# Minibinder design against a DUF1902 protein

The target is a DUF1902 domain-containing protein from Desulfurobacteriaceae, and the sequence used may be one domain of it. Its site combines helices, strands and loops, with hydrophobic patches set among many acidic side chains. Nothing was measured: all structures and effects on binding came from a structure prediction model.

Target sequence: MNRVELYAKDGTLIAGWDVDREVCNEFSSLTNEEIVFEVVNLLIINLKEETGMDFTPNIIISELSRVIVCGREIELEGGNPAH

Starting binder, 94 residues: PTERARRLYERYGNGDENSGKQPPRLTRALAEAAQTEEERELVREIRGLLSSLGENDIEDVYRAAKARIERSPRNRRLKPPLEALIRFLRRLQQ

Structure prediction before any mutation:
């Protein structure tokens, strides 16, 4: 699935993009930590463009429960002790 | 933001060939909930209200968006994804 999705702590979908195979290939060589950082930065750009608000990566990461990138599901700390 | 994130955003700034812009990503859940052309047009209106958040209080923006949905009960499926988005944005501002 050629998608990027970010979910809030309450489990709801906050943001998502349809991407192409080249983007998925780019992400396939990254670690989970690198992927999370990249997609959170993408959300920062999106928030600035769509709402005019500026945020830092740490603030956004603290409010997310998981990220799904091209079928790869990454759970984030702050919600589940099992991480 | 990283150089990779900027490049990816610029590449997908046109998410629809006809529009020249990628669909709003913060409203992805709203867009997926919309099933009629009226609902899709309403999502576009809500996107416009969200663009005013840099100048307006989030509670005023939420009230305006909610009022647009509530003009007709046939659009009520848009309310849960709107409320989820507003809840997230409130937390980011704290």
């Amino acid at each position: 699935m050629n998608r990027v999705e970010l979910y809030a702590k309450d489990g709801t979908l906050i943001a998502g993009w349809d991407v192409d195979r080249e983007v998925c290939n780019e992400f396939s060589s990254l670690t989970n930590e690198e992927i999370v950082f990249e997609v959170v930065n993408l959300l920062i750009i999106n928030l600035k463009e769509e709402t005019g608000m500026d945020f830092t990566p740490n603030i956004i990461i603290s409010e997310l429960s998981r990220v799904i990138v091209c079928g790869r599901e990454i759970e984030l700390e702050g919600g589940n002790p099992a991480h | 933001p990283t150089e990779r994130a900027r490049r990816l955003y610029e590449r997908y700034g046109n998410g629809d060939e006809n529009s020249g812009k990628q669909p709003p990503r913060l409203t992805r859940a709203l867009a997926e909930a919309a099933q009629t052309e009226e609902e899709r047009e309403l999502v576009r209106e809500i996107r416009g209200l969200l663009s005013s958040l840099g100048e307006n209080d989030i509670e005023d923006v939420y009230r305006a968006a909610k009022a647009r949905i509530e003009r007709s009960p046939r659009n009520r499926r848009l309310k849960p994804p709107l409320e989820a988005l507003i809840r997230f944005l409130r937390r980011l501002q704290q």

Every change below was made in the binder, and each mutant was compared with the current lead, initially the starting design.

## 1. A29→R + L50→Y

Binder A29 rested against target L13, while L50 only grazed target E50 and T51. The model rated the mutant less likely to bind. R29 added a hydrogen bond to the target L13 backbone, and Y50 stayed peripheral. Binder R28 and E32 lost contacts, so the long arginine may have disturbed its neighbours.

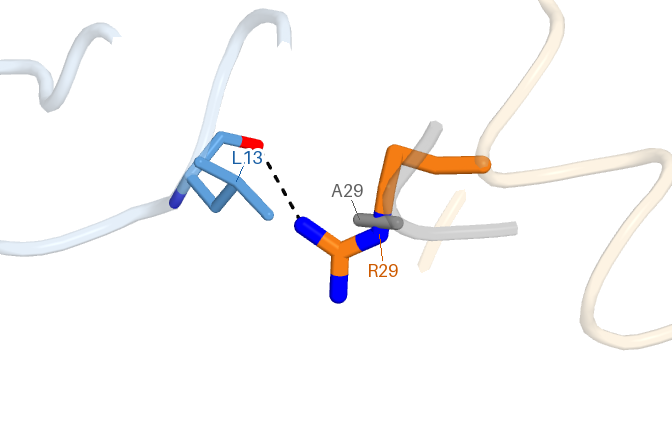
A29→R beside target L13, with the old side chain gray, the new one orange and target residues blue. Each close-up shows one of several predicted models, with close polar atoms joined by dashes; the text follows the consensus of the predictions, so the two can differ.

## 2. R6→L + L53→I + A84→F

Binder R6 brushed target I45, L53 lay against target T51 and M53, and A84 met target T12. Predicted binding became far less likely. L6 settled onto target I45 and F84 reached target A8, T12 and I14, but I53 lost target T51. Salt bridges from binder R28 and E32 also vanished, perhaps outweighing the added hydrophobic contact.

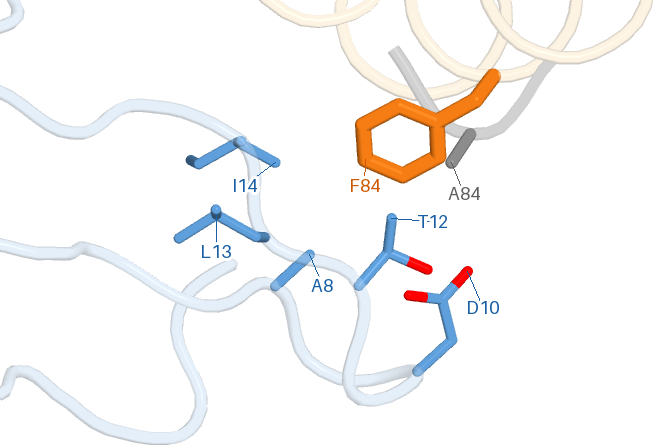
A84→F near target A8, T12 and I14.

## 3. L8→N + Y12→N + L26→D

Binder L8 covered target V23 and F27, Y12 touched target V23 and hydrogen-bonded to D20, and L26 met target L47. This mutant was less likely to bind, by the model. The pose shifted, neither asparagine held a contact, and D26 sat near target E50. Lost hydrophobic packing and charge repulsion probably both contributed.

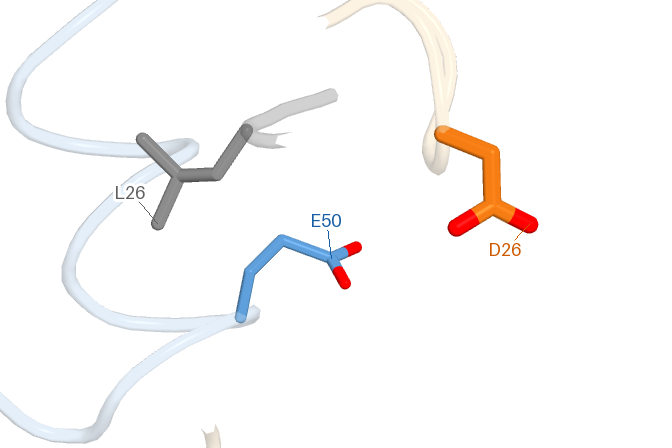
L26→D near target E50, with the old binder laid onto the new pose.

## 4. R4→H

Binder R4 lay along target L30 and formed a salt bridge with target E38. The predicted chance of binding stayed about the same. H4 hydrogen-bonded to target E26 and E38, which may have offset the loss of this bridge and of the one from binder R7. The change was not kept.

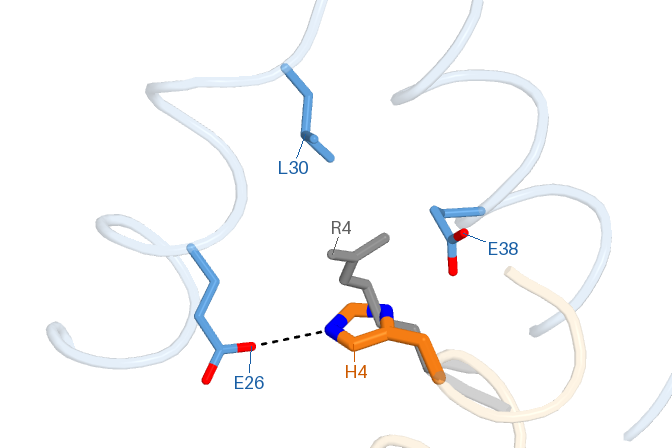
R4→H among target E26, L30 and E38.

## 5. L50→M

Binder L50 sat at the fringe of target E50 and T51. The model found the mutant about as likely to bind. Methionine made the same marginal contact and was not adopted.

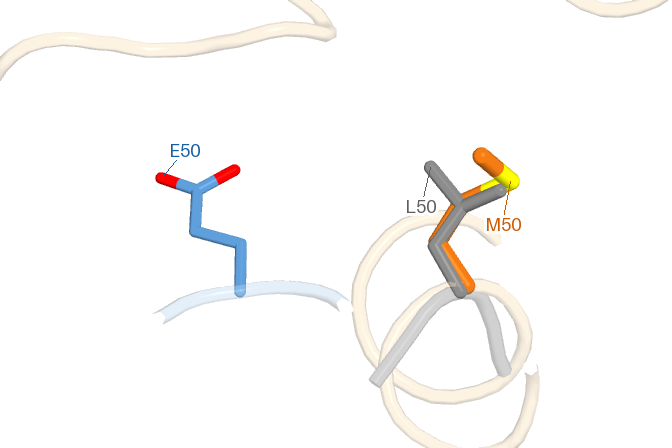
L50→M beside target E50.

## 6. Y12→F

Binder Y12 hydrogen-bonded to target D20 and leaned on D20 and V23. By the model, the mutant was more likely to bind, and it became the current lead. F12 nestled against target W17, V19 and L42, and binder Y9 gained a hydrogen bond to target N46. Losing the hydroxyl apparently let the ring favour a more hydrophobic spot.

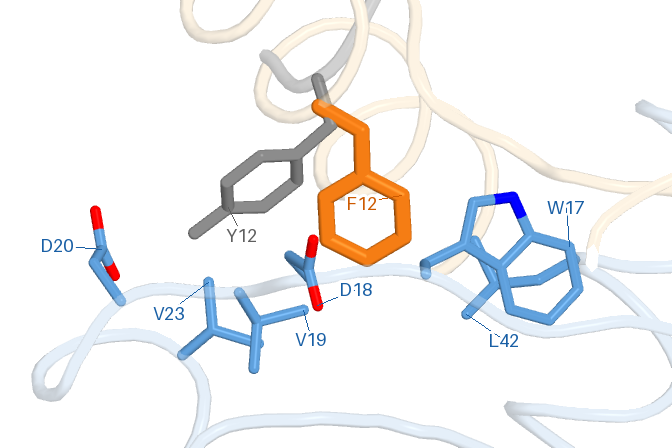
Y12→F with target W17, V19, D20, V23 and L42.

## 7. R4→T + A5→Y + L92→W

In the current lead, R4 bridged target E26 and E38, A5 touched target N41 and L42, and L92 sat among target F55, I59, I60 and E63. The mutant came out far less likely to bind, and the model could not place it reliably. Large rings may have overfilled snug positions while threonine gave up the salt bridges, but the effects could not be separated.

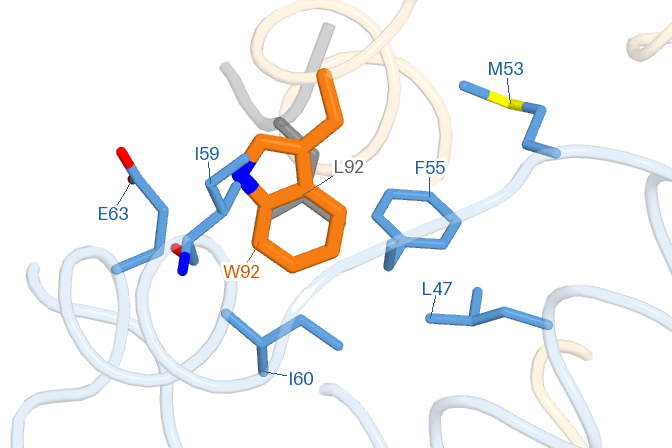
L92→W near target F55, I59, I60 and E63.

## 8. R4→A + A29→S + L89→M

Binder R4 paired with target E26 and E38, A29 skimmed target L13, and L89 touched target M53. The modelled likelihood of binding fell. S29 hydrogen-bonded to the target L13 backbone and M89 reached target L47 and F55. However, A4 hardly reached target E38, and binder R7 lost its bridge to target E26. Leaving these acids without partners was a plausible cause.

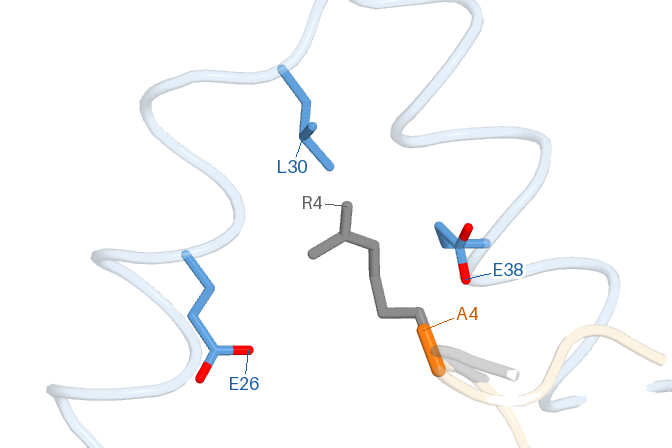
R4→A with target E26, L30 and E38.

## 9. P1→L

Binder P1 rested on target N41 and I45. With leucine there, the model judged binding less likely. L1 kept both contacts and added target I44, so the contacts did not explain the decline.

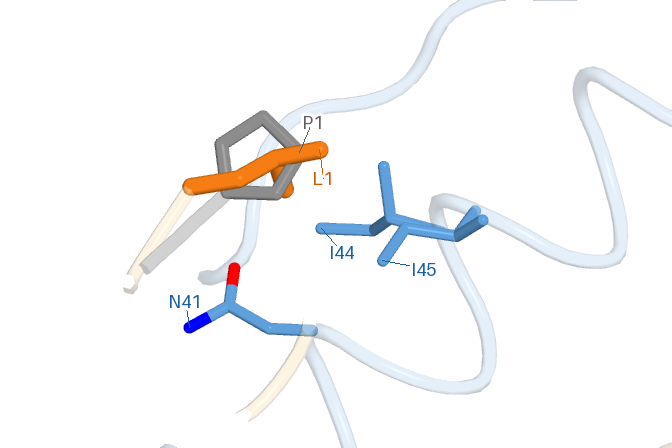
P1→L beside target N41, I44 and I45.

## 10. R44→E

Binder R44, in the third helix, had no lasting contact with the target. Reversing its charge made no real difference to predicted binding. E44 likewise stayed clear of the interface, and the current lead was retained.

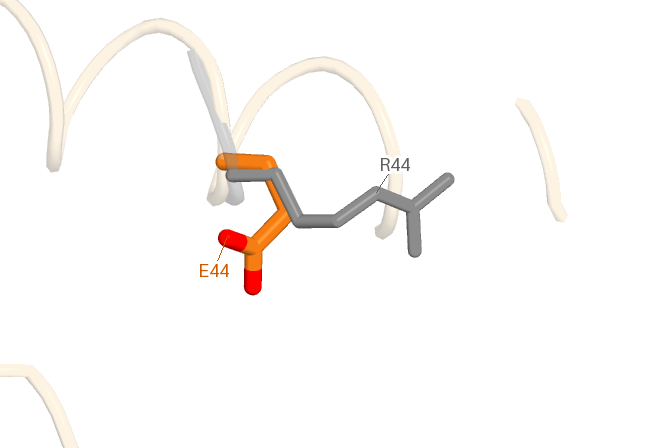
R44→E, with no target residue close enough to be drawn.

## 11. R47→E + L53→V

Binder R47 formed a salt bridge with target E50, and L53 contacted target T51 and M53. The pair of changes made binding less likely in the model. E47 found no partner, and the shorter V53 retained only target M53. Either loss could have been responsible.

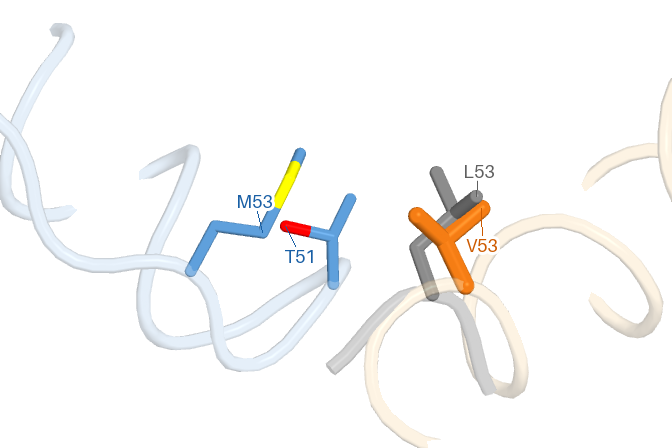
L53→V beside target T51 and M53.

## 12. L50→M

This change was repeated with F12 now in place, and binder L50 still only skirted target E50 and T51. This time the mutant was predicted less likely to bind. M50 remained marginal, but binder L26 lost contact with target E50. That indirect effect might account for the difference from mutant 5.

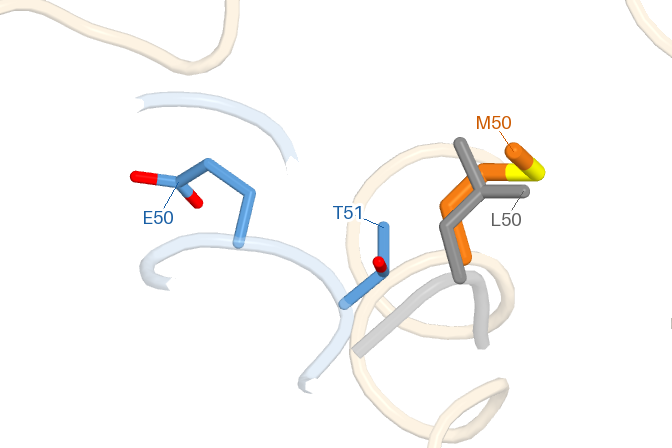
L50→M near target E50 and T51.

## 13. P24→F + S51→R

Binder P24, in a loop, scarcely met target G16, while S51 shared a backbone hydrogen bond with target E50. The model called this mutant more likely to bind, making it the current lead. F24 lodged among target L6, A15, W17, L42, L43 and N46, and its backbone hydrogen-bonded to N46. R51 kept the backbone bond and also lay against target E50. Filling the hydrophobic pocket probably mattered most, although binder F12 lost target V19 and L42.

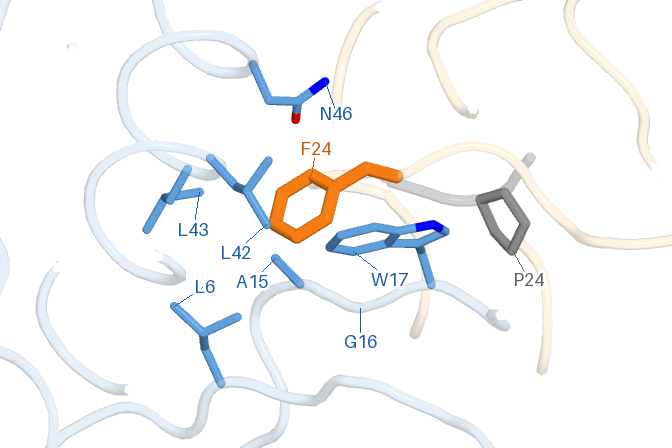
P24→F among target L6, A15, W17, L42, L43 and N46, with the old binder laid onto the new pose.

## 14. P23→M

Binder P23 made only glancing contact with target G16 and W17. Replacing it left the binder far less likely to bind, by the model, with no dependable placement on the target. Proline restricts the backbone, so it may have held the loop in the shape that presented binder F24.

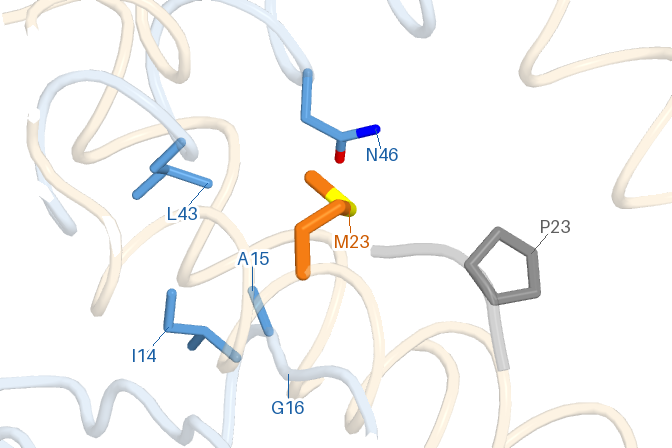
P23→M near target I14, A15, G16, L43 and N46, with the mutant laid onto the earlier pose.

## 15. F24→M

Binder F24 occupied the pocket between the target's strands and its helix carrying L42, L43 and N46. Binding was computed to be less likely with methionine. M24 kept target W17, L42 and N46 but lost L6, A15 and L43, and backbone hydrogen bonds to N46 disappeared. The flexible chain seemed to fill the pocket less well, supporting a role for F24 in the earlier gain.

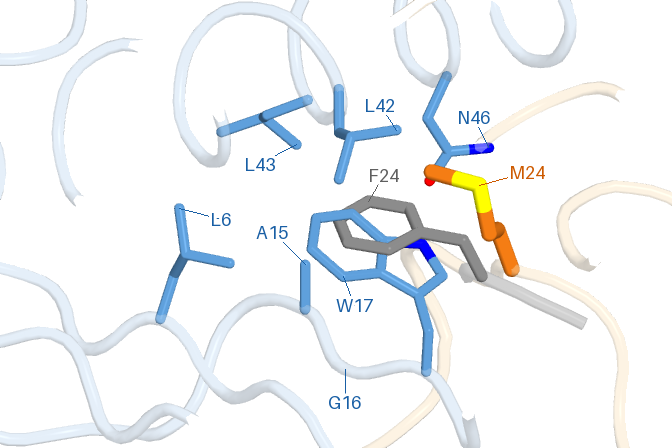
F24→M with target L6, A15, W17, L42, L43 and N46.

## 16. A29→F

Binder A29 lightly touched target L13. The model's verdict was a lower chance of binding. F29 spread over target L13, I14 and A15, while binder R28 lost target A15 and G16. The ring may simply have displaced a useful neighbour.

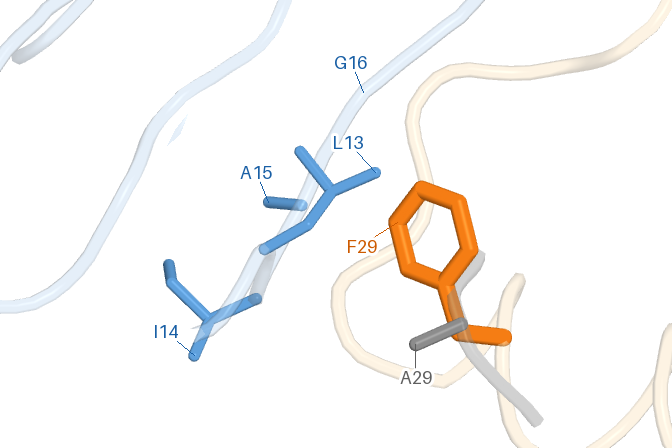
A29→F along target L13, I14, A15 and G16.

## 17. T2→S + F12→Y + L26→I

Binder T2 touched target F37 and hydrogen-bonded to E38, and F12 lay on target W17 and V23. Binder L26 met target L47, with a backbone hydrogen bond to N46. Together the changes made the binder more likely to bind in the model, and all were carried forward. S2 added a backbone hydrogen bond to target N41, Y12 hydrogen-bonded to target W17 and E22, and I26 extended to target E50. No change was tested alone here. With F24 now covering target L42, tyrosine may have suited position 12 better than before.

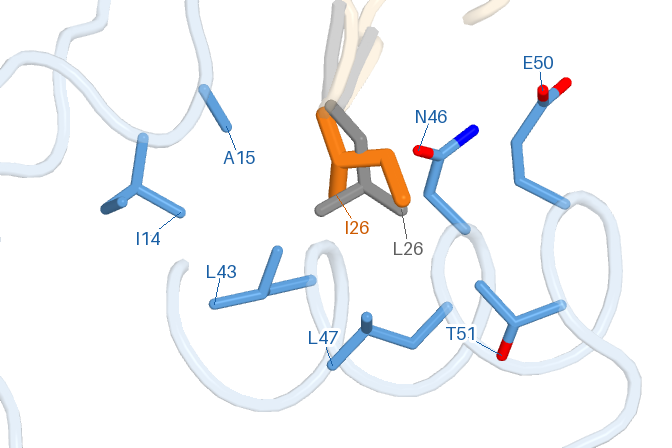
L26→I near target N46, L47 and E50.

## 18. R6→H + Y12→R + F24→Y

Binder R6 was at the edge of target I45, Y12 contacted target W17, E22 and V23, and F24 filled its pocket. The prediction was that this mutant was less likely to bind. H6 lay against target I45 and R12 formed a salt bridge with target E49, but Y24 left the pocket and only brushed target G16. Its hydroxyl was probably hard to bury there, though the other changes may have contributed.

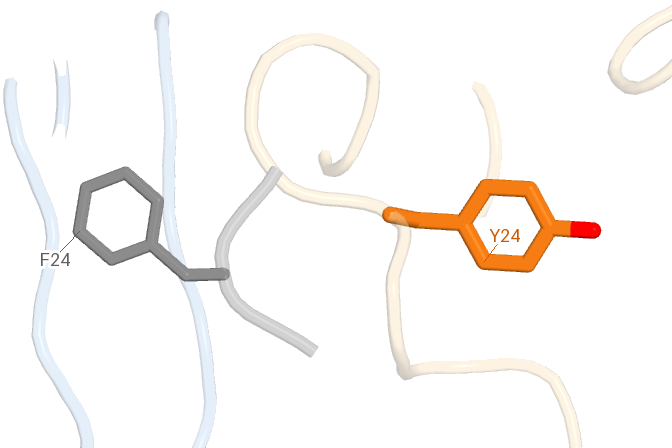
F24→Y with the old binder laid onto the new pose and no target residue close enough to be drawn.

## Final design and target preferences

Mutant 17 was the best overall. The model placed it confidently and rated it far more likely to bind than the starting design. It carried T2→S + P24→F + L26→I + S51→R, with position 12 back at tyrosine.

Final sequence: PSERARRLYERYGNGDENSGKQPFRITRALAEAAQTEEERELVREIRGLLRSLGENDIEDVYRAAKARIERSPRNRRLKPPLEALIRFLRRLQQ

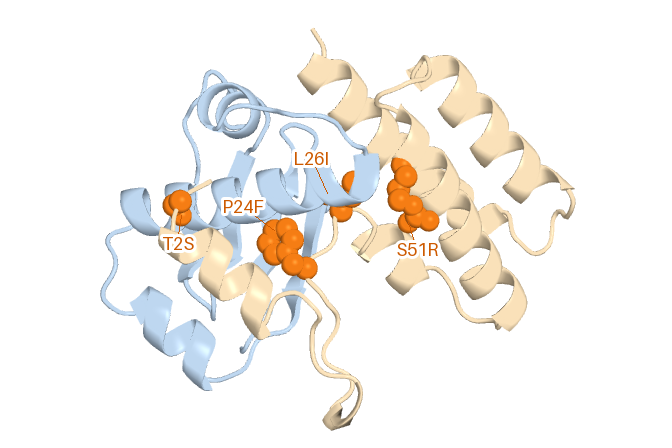
The final complex, with the target pale blue, the binder pale orange and side chains that differ from the start as orange spheres.

The predictions favoured phenylalanine at binder position 24, in the pocket lined by target L6, A15, W17, L42 and L43, with proline kept just before it. They also favoured an aromatic ring at position 12, the choice depending on its surroundings, and an aliphatic side chain at 26 against target L47. Binder L8, Y9, L53, F88 and L92 supplied further packing, though none was changed alone.

Around these contacts, the modelled interface paired target acids with binder arginines: R4 with target E26 and E38, R7 with E26, R28 with D18, R47 with E50, R87 with D10 and R91 with E63. Histidine was tolerated at position 4.

The predictions argued against replacing binder P1 or P23, enlarging A29, or putting methionine or tyrosine at position 24. Mutants that placed acids near target E50 or shortened the reach of position 53 also fared worse, though only in combination with other changes. Extra contact was not enough by itself, particularly when it came at the expense of neighbouring interactions.